# Substitutions in a minibinder against a Clostridium tyrobutyricum BclA-domain protein

The target is a BclA C-terminal domain-containing protein from Clostridium tyrobutyricum, and the sequence used may be just one domain of it. The site is a surface of strands and adjoining loops, where aromatic and aliphatic side chains lie beside polar ones. All structures and all gains or losses described here are computed estimates, not measurements.

Target sequence: TGPQGCPGPTGPKGDPGSNCSAFGFGTNICTNNINICSNKTLLSFPNDIQLKNVKLNNDNNVFTIKKGGYYFIEYNINCITDIEISSRLLINKLPVSASQRTTKNNNCNLLSNLIIKLNADDTLSLQLFKKDNSCNSMSYIKNASITIIKLD

Starting binder, 63 residues: DSIEELAIKASKLLAKIHKLVVEINRLRKAGDPKEEEAKKEFRKAIEEFKRTMIKLIRKLEAQ

A model of the two together, with the target as the first chain:
Amino acid sequence: TGPQGCPGPTGPKGDPGSNCSAFGFGTNICTNNINICSNKTLLSFPNDIQLKNVKLNNDNNVFTIKKGGYYFIEYNINCITDIEISSRLLINKLPVSASQRTTKNNNCNLLSNLIIKLNADDTLSLQLFKKDNSCNSMSYIKNASITIIKLD
Amino acid sequence: DSIEELAIKASKLLAKIHKLVVEINRLRKAGDPKEEEAKKEFRKAIEEFKRTMIKLIRKLEAQ
Repeated sequence: TGPQGCPGPTGPKGDPGSNCSAFGFGTNICTNNINICSNKTLLSFPNDIQLKNVKLNNDNNVFTIKKGGYYFIEYNINCITDIEISSRLLINKLPVSASQRTTKNNNCNLLSNLIIKLNADDTLSLQLFKKDNSCNSMSYIKNASITIIKLD
Repeated sequence: DSIEELAIKASKLLAKIHKLVVEINRLRKAGDPKEEEAKKEFRKAIEEFKRTMIKLIRKLEAQ
């Protein structure tokens, strides 16, 4: 138990899905709203954390996958902004273009989901970015959530 | 079931999972013993979501 992947077919098997299951959940319920000051930032998820075979770093902004497989990943960001901002998932620090969303009005909801194959020790994070590299704009995250569920 | 029915079911299960995650946190902060019941419901909802998504994927591949 605990090594790479599910136990093999030899020997007693644990409950299917319990040893191979993996999930990660987190929210950001910021009472002071996060102002996005740089043109790129990673969103943290310090609230409502539930993890199995997924680790979250001390800054609550990078998830590490511990079991390889196919994952359903969803993020949802509610924001208020006077400029255009975009969101995307990073896997191993590289953008996943299919996950990218861009605001269309001042009250914004950035919602994306996908199914993707991940390997053990892959990292996953949610990046916010904008074209304007200033703190003068009013860009605030009201709340956000991320959902990571291994399907196989 | 149809692709649409499975997608609706998956969406409803995901919403239930999100509500349970929030409820688990609230119950834990309150020291409420119902936290364990909520965790069991949460795990059940995750397993049903996985089964529903697998069925949906299989139907999509068959198109």

The target's strands supply the hydrophobic Phe23, Phe25, Phe72, Ile115 and Ile149, along with Gln50, Lys52, Glu74 and Thr147. Its loops add Asp48 and Leu151. The binder meets this surface with Leu14, Ile17, His18, Val21 and Asn25 on helix 1, and Phe42, Ile46, Phe49, Lys50, Met53 and Ile57 on helix 2. Each mutant is built on the running best, initially the starting design, and compared with it.

## Phe42Tyr

Binder Phe42, on helix 2, rests against target Phe23, Phe25 and Gln50. Tyrosine is predicted to impair binding severely. The mutant cannot be placed reliably on the target, so its contacts are unknown. The added hydroxyl may lack room or a hydrogen-bond partner.

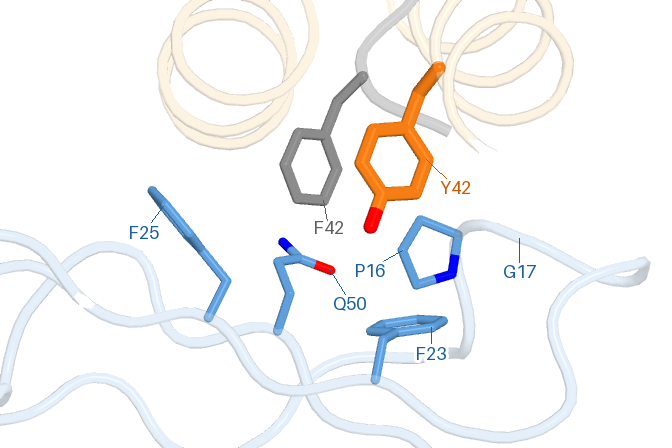
Phe42Tyr near target Phe23, Phe25 and Gln50, with the old side chain gray, the new one orange and target residues blue. Throughout, dashed lines are the polar contacts of just the one model drawn; the text counts only contacts that most of the models share.

## Phe42Tyr/Glu47Tyr

The same substitution is paired with one at binder Glu47, a helix 2 residue that only grazes target Ser21. The mutant comes out far behind in the prediction, again with an uncertain placement. Phe42Tyr alone does similar damage, so little can be learned about Tyr47 except that it offers no rescue.

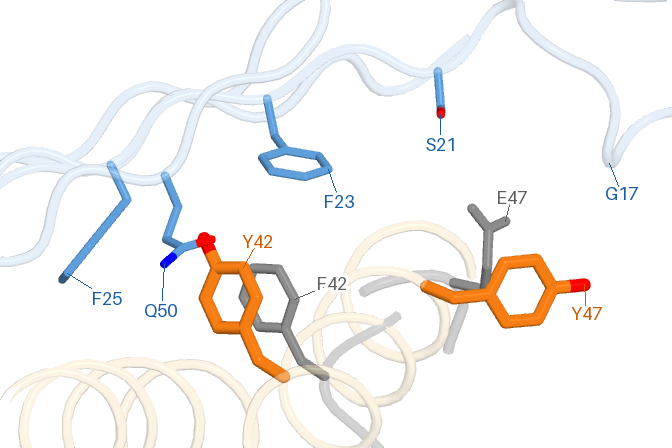
Phe42Tyr/Glu47Tyr with target Ser21, Phe23, Phe25 and Gln50.

## Phe42Ile

A branched aliphatic side chain replaces the binder ring that contacts target Phe23, Phe25 and Gln50. Predicted affinity decreases sharply. The binder shifts, and Ile42 reaches only target Phe25. Hydrophobicity alone seems insufficient, perhaps because isoleucine lacks the ring's reach and flat face.

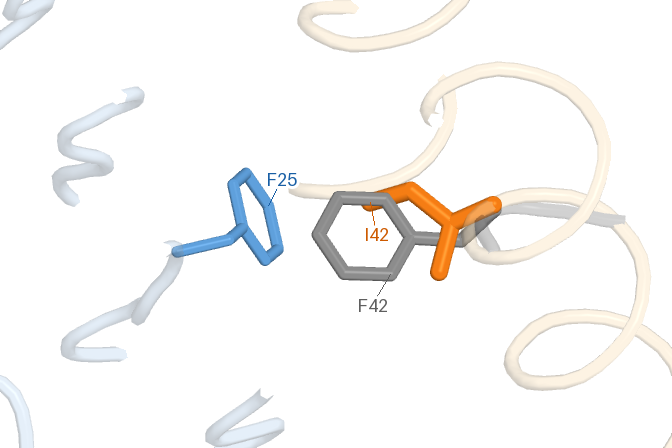
Phe42Ile beside target Phe25, with the two designs superimposed.

## Phe49Met/Lys50Glu

On helix 2, binder Phe49 lies against target Phe72, Ile149 and Leu151, while binder Lys50 touches the latter two. The mutant is predicted to bind much more weakly. No dependable arrangement of the complex emerges. Either the lost ring or the new carboxylate beside a hydrophobic patch could be responsible.

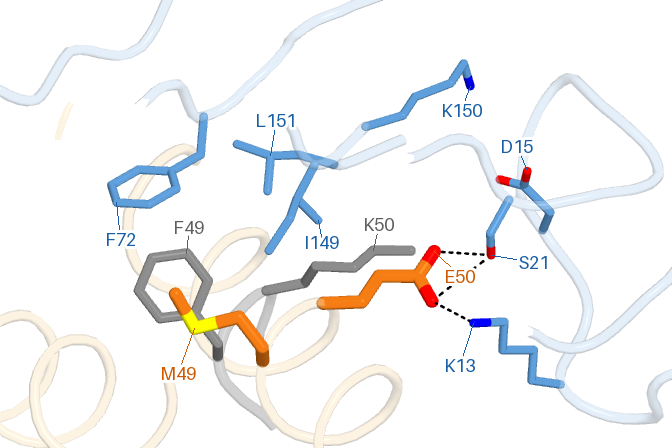
Phe49Met/Lys50Glu with target Phe72, Ile149, Lys150 and Leu151.

## His18Tyr/Val21Arg

On helix 1, binder His18 hydrogen-bonds to target Thr147, and binder Val21 sits against target Phe25, Asp48 and Gln50. The modelled interface deteriorates greatly, and the binder's position becomes uncertain. Both new side chains are larger and may crowd the surface, but their effects cannot be separated.

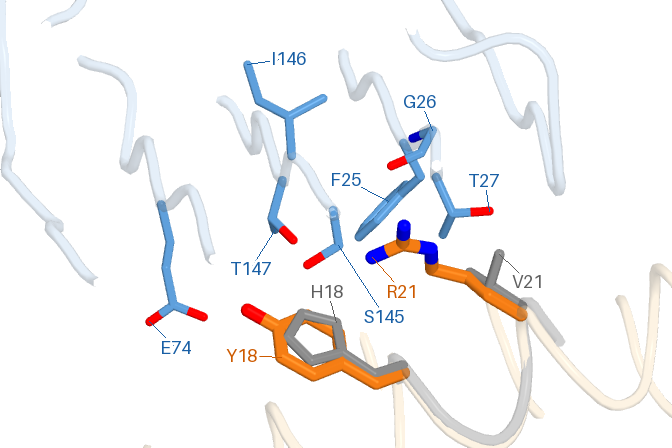
His18Tyr/Val21Arg overlaid on the earlier complex, near target Phe25, Glu74 and Thr147.

## His18Ser/Phe42Trp

This pair changes the binder histidine bonded to target Thr147 and the binder ring contacting target Phe23, Phe25 and Gln50. It comes out behind in the prediction.

Ser18 touches target Phe25 and makes no bond to Thr147, while Trp42 keeps target Phe23 and Gln50 but loses Phe25. Helix 1 also changes partners: binder Leu14 gains target Glu74 and Thr147, and binder Ile17 trades target Phe25 for Phe23. Target Asp48 loses its contact with binder Val21 and its hydrogen bond with binder Asn25. The lost hydrogen bonds may explain the decline, though neither substitution can be singled out.

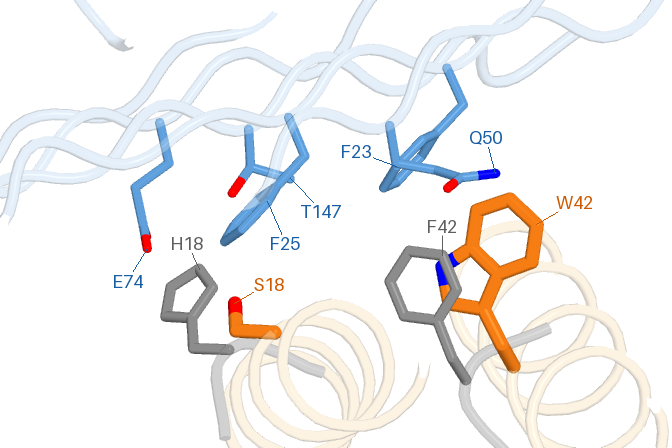
His18Ser/Phe42Trp with target Phe23, Phe25, Gln50, Glu74 and Thr147.

## Phe42Met/Phe49Arg

Both interface rings of binder helix 2 are replaced: Phe42 at target Phe23, Phe25 and Gln50, and Phe49 at target Phe72, Ile149 and Leu151. Predicted affinity decreases steeply, with no trustworthy model of the complex. Arginine would bring a charge into hydrophobic surroundings, although the loss of either ring might be enough.

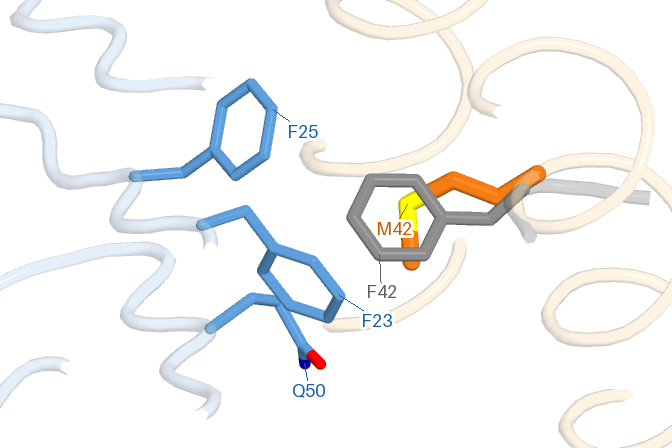
Phe42Met overlaid on the earlier complex, with target Phe23, Phe25 and Gln50.

## Phe49Leu

Here binder Phe49 alone changes, at its contact with target Phe72, Ile149 and Leu151. Leucine is predicted to impair binding heavily. The binder finds no well-defined position, which suggests that this patch needs a closer match in shape than leucine provides.

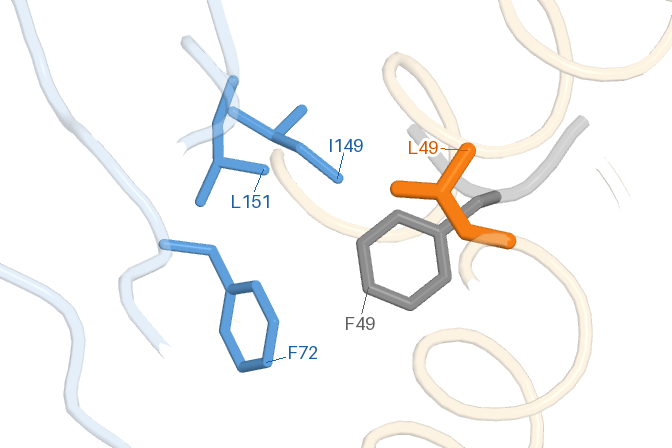
Phe49Leu with target Phe72, Ile149 and Leu151.

## Phe42Leu

Leucine takes the place of the binder ring lying against target Phe23, Phe25 and Gln50. This mutant is predicted to bind far more weakly. The binder moves, and Leu42 holds no consistent contact with the target. Like isoleucine, it probably cannot span the surface that the ring covers.

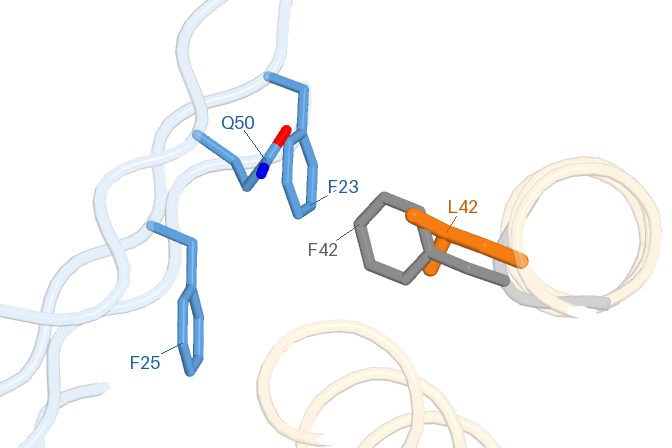
Phe42Leu with target Phe23, Phe25 and Gln50.

## Phe49Ala

Binder Phe49, which touches target Phe72, Ile149 and Leu151, is cut back to a methyl group. The modelled interface deteriorates markedly. Ala49 makes no lasting target contact. Farther away, binder Asn25 loses its hydrogen bond to target Asp48, and binder Phe42 loses target Gln50. The ring at position 49 may therefore help seat the whole binder.

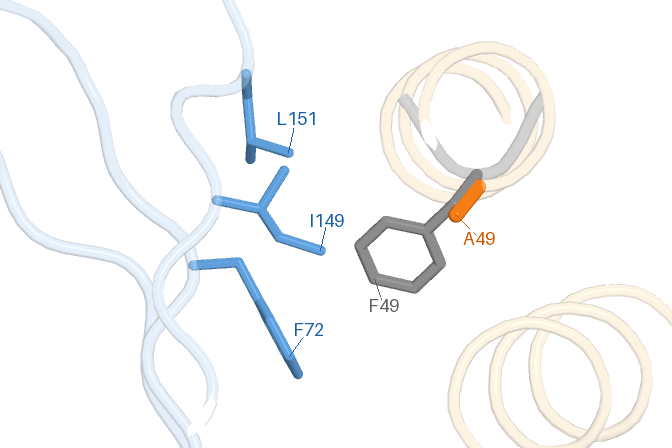
Phe49Ala with target Phe72, Ile149 and Leu151.

## Phe49Val

A small branched side chain now stands in for the binder ring at target Phe72, Ile149 and Leu151. In the prediction, it comes out far behind. Val49 merely brushes target Ile149. Binder Ile46 gains that residue but loses target Phe23, and binder Phe42 loses target Gln50. Valine appears too short to fill the space.

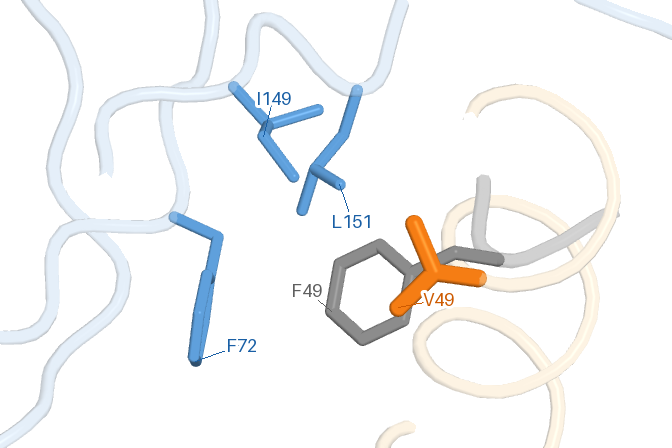
Phe49Val with target Phe72, Ile149 and Leu151.

## Arg43Glu

Binder Arg43, on helix 2, has no persistent contact with the target. Glutamate is predicted to improve binding, and this mutant becomes the running best. Glu43 lies against target Phe23 and forms a salt bridge with target Lys52. The charge reversal likely turns an unhelpful positive charge near that lysine into an attraction, while leaving the hydrophobic contacts in place.

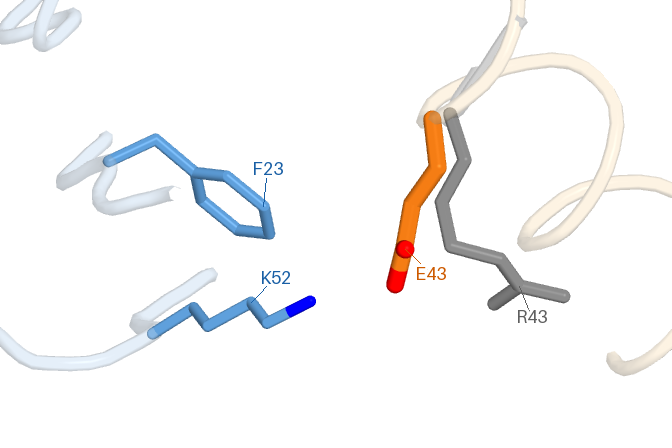
Arg43Glu with target Phe23 and Lys52.

## Leu14Asn/Phe42Met

With Glu43 carried forward, the substitutions fall on binder Leu14, which touches target Phe72 from helix 1, and binder Phe42, at target Phe23, Phe25 and Gln50. Predicted affinity decreases by a wide margin. Asn14 hydrogen-bonds to target Glu74 instead of touching Phe72, and Met42 keeps target Phe23 and Gln50 but not Phe25. The new bond apparently cannot offset reduced cover of the target's rings, though each substitution's share is unknown.

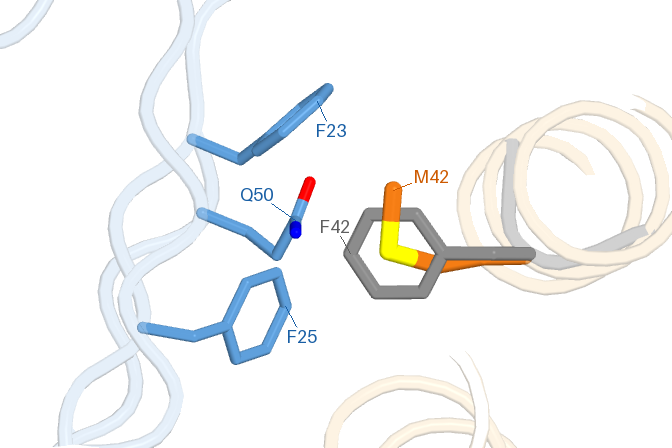
Phe42Met with target Phe23, Phe25 and Gln50.

## Val21Asn/Lys50Ala

Binder Val21 contacts target Phe25, Asp48 and Gln50, and binder Lys50 contacts target Ile149 and Leu151. The mutant is predicted to bind more tightly, so both substitutions join Glu43 in the running best.

Asn21 hydrogen-bonds to target Gln50 and to the backbone of target Asp48. Ala50 still touches target Leu151, which binder Ile54 now reaches too. An amide plausibly suits this polar edge better than valine, and alanine may let helix 2 settle against the leucine. Neither substitution is tested alone, so the gain belongs to the pair.

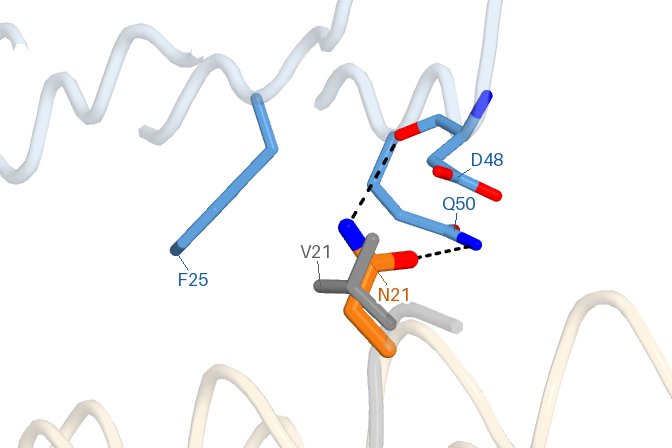
Val21Asn with target Phe25, Asp48 and Gln50.

## Phe42Leu with Asn21, Glu43 and Ala50

In the updated running best, binder Phe42 still lies against target Phe23, Phe25 and Gln50. With leucine there, the modelled interface deteriorates badly. Leu42 only skims target Phe23. Binder Asn21 gives up its hydrogen bonds and rests on target Phe23 and Phe25, while binder Ile17 moves from Phe25 to Phe23. The ring seems to support the alignment that the nearby polar contacts need.

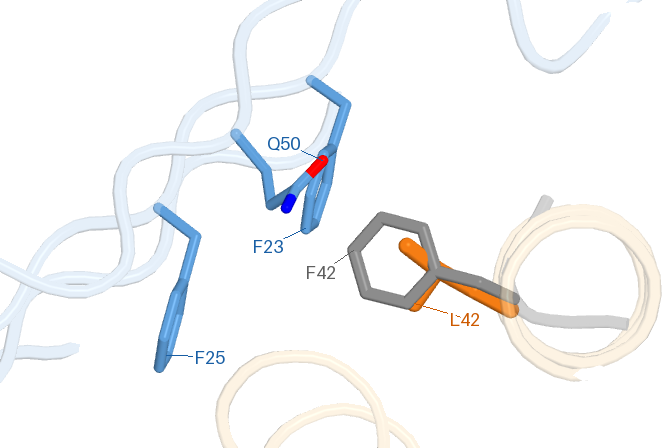
Phe42Leu beside target Phe23, Phe25 and Gln50.

## Phe49Tyr

Binder Phe49, which now contacts target Phe72 and Ile149, gains a hydroxyl. The mutant is predicted to bind much more weakly. Yet Tyr49 keeps those partners and adds target Leu151, so the contacts do not explain the result. One possibility is the cost of burying a hydroxyl among nonpolar side chains.

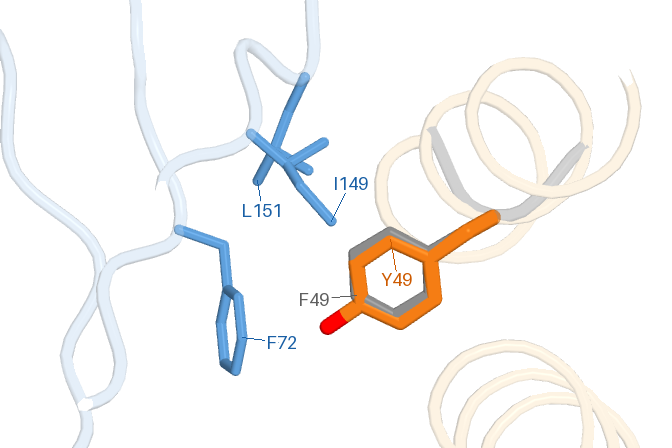
Phe49Tyr with target Phe72, Ile149 and Leu151, with the two designs superimposed.

## Asn21Ser/Glu43Asp

Binder Asn21 hydrogen-bonds to target Gln50 and the Asp48 backbone, while binder Glu43 touches target Phe23 and pairs with target Lys52. Shortening both is predicted to impair binding greatly.

Ser21 touches target Phe25 without the hydrogen bonds, and Asp43 has only a faint contact with target Phe23 and no salt bridge. Binder Val22 and Ile24 pick up target Asp48 and Gln50, respectively, but binder Ile17, Phe42 and Ile46 all lose target Phe25. Reach probably matters as well as polarity or charge, although the two substitutions are not separated.

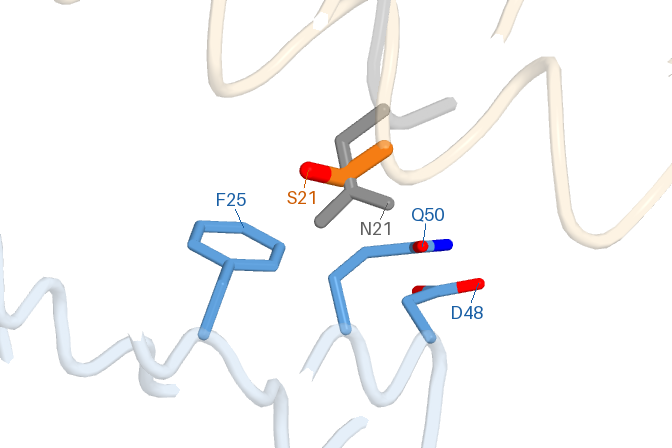
Asn21Ser with target Phe25, Asp48 and Gln50.

## The resulting design

The overall best is Val21Asn/Arg43Glu/Lys50Ala. It comes out ahead of the starting design in the prediction, and its interface is modelled with confidence.

Final sequence: DSIEELAIKASKLLAKIHKLNVEINRLRKAGDPKEEEAKKEFEKAIEEFARTMIKLIRKLEAQ

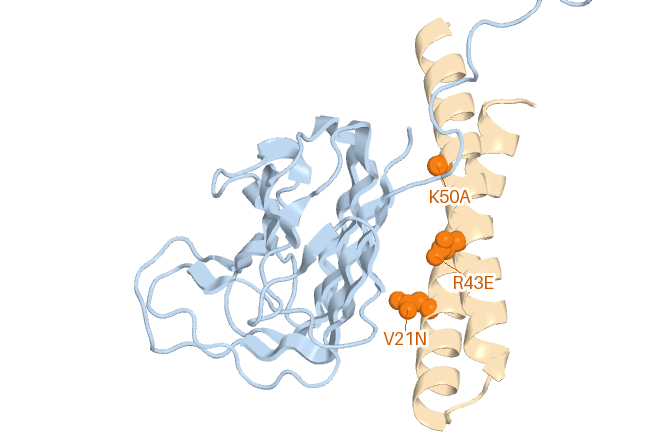
The whole final complex, with the target pale blue, the binder pale orange and side chains that differ from the start as orange spheres.

## What this target wants from a binder

The predictions favor phenylalanine at binder positions 42 and 49. The first covers target Phe23, Phe25 and Gln50, and the second meets target Phe72 and Ile149. Every mutant that replaces either ring falls behind, even with tyrosine or leucine as the sole change.

Hydrophobic binder residues surround these rings: Leu14 at target Phe72, Ile17 at Phe25, Ile46 at Phe23, Phe25 and Ile149, Met53 and Ile54 at Leu151, and Ile57 at Ile115. Binder His18 rests against target Phe25 and Thr147. None of these is varied alone, so their individual importance is less certain.

At the polar edge, the predictions favor side chains that reach a specific partner. Binder Glu43 pairs with target Lys52 and is the only gain traced to a single substitution. Binder Asn21, bonded to target Gln50 and the Asp48 backbone, is favored together with a small Ala50 beside target Leu151. Binder Asn25 keeps its hydrogen bond to target Asp48.

The models argue against shrinking or hydroxylating either phenylalanine, enlarging binder positions 18 and 21 together, and shortening Asn21 and Glu43 together. They favor keeping the aromatic core intact and matching charge and hydrogen bonding around its rim.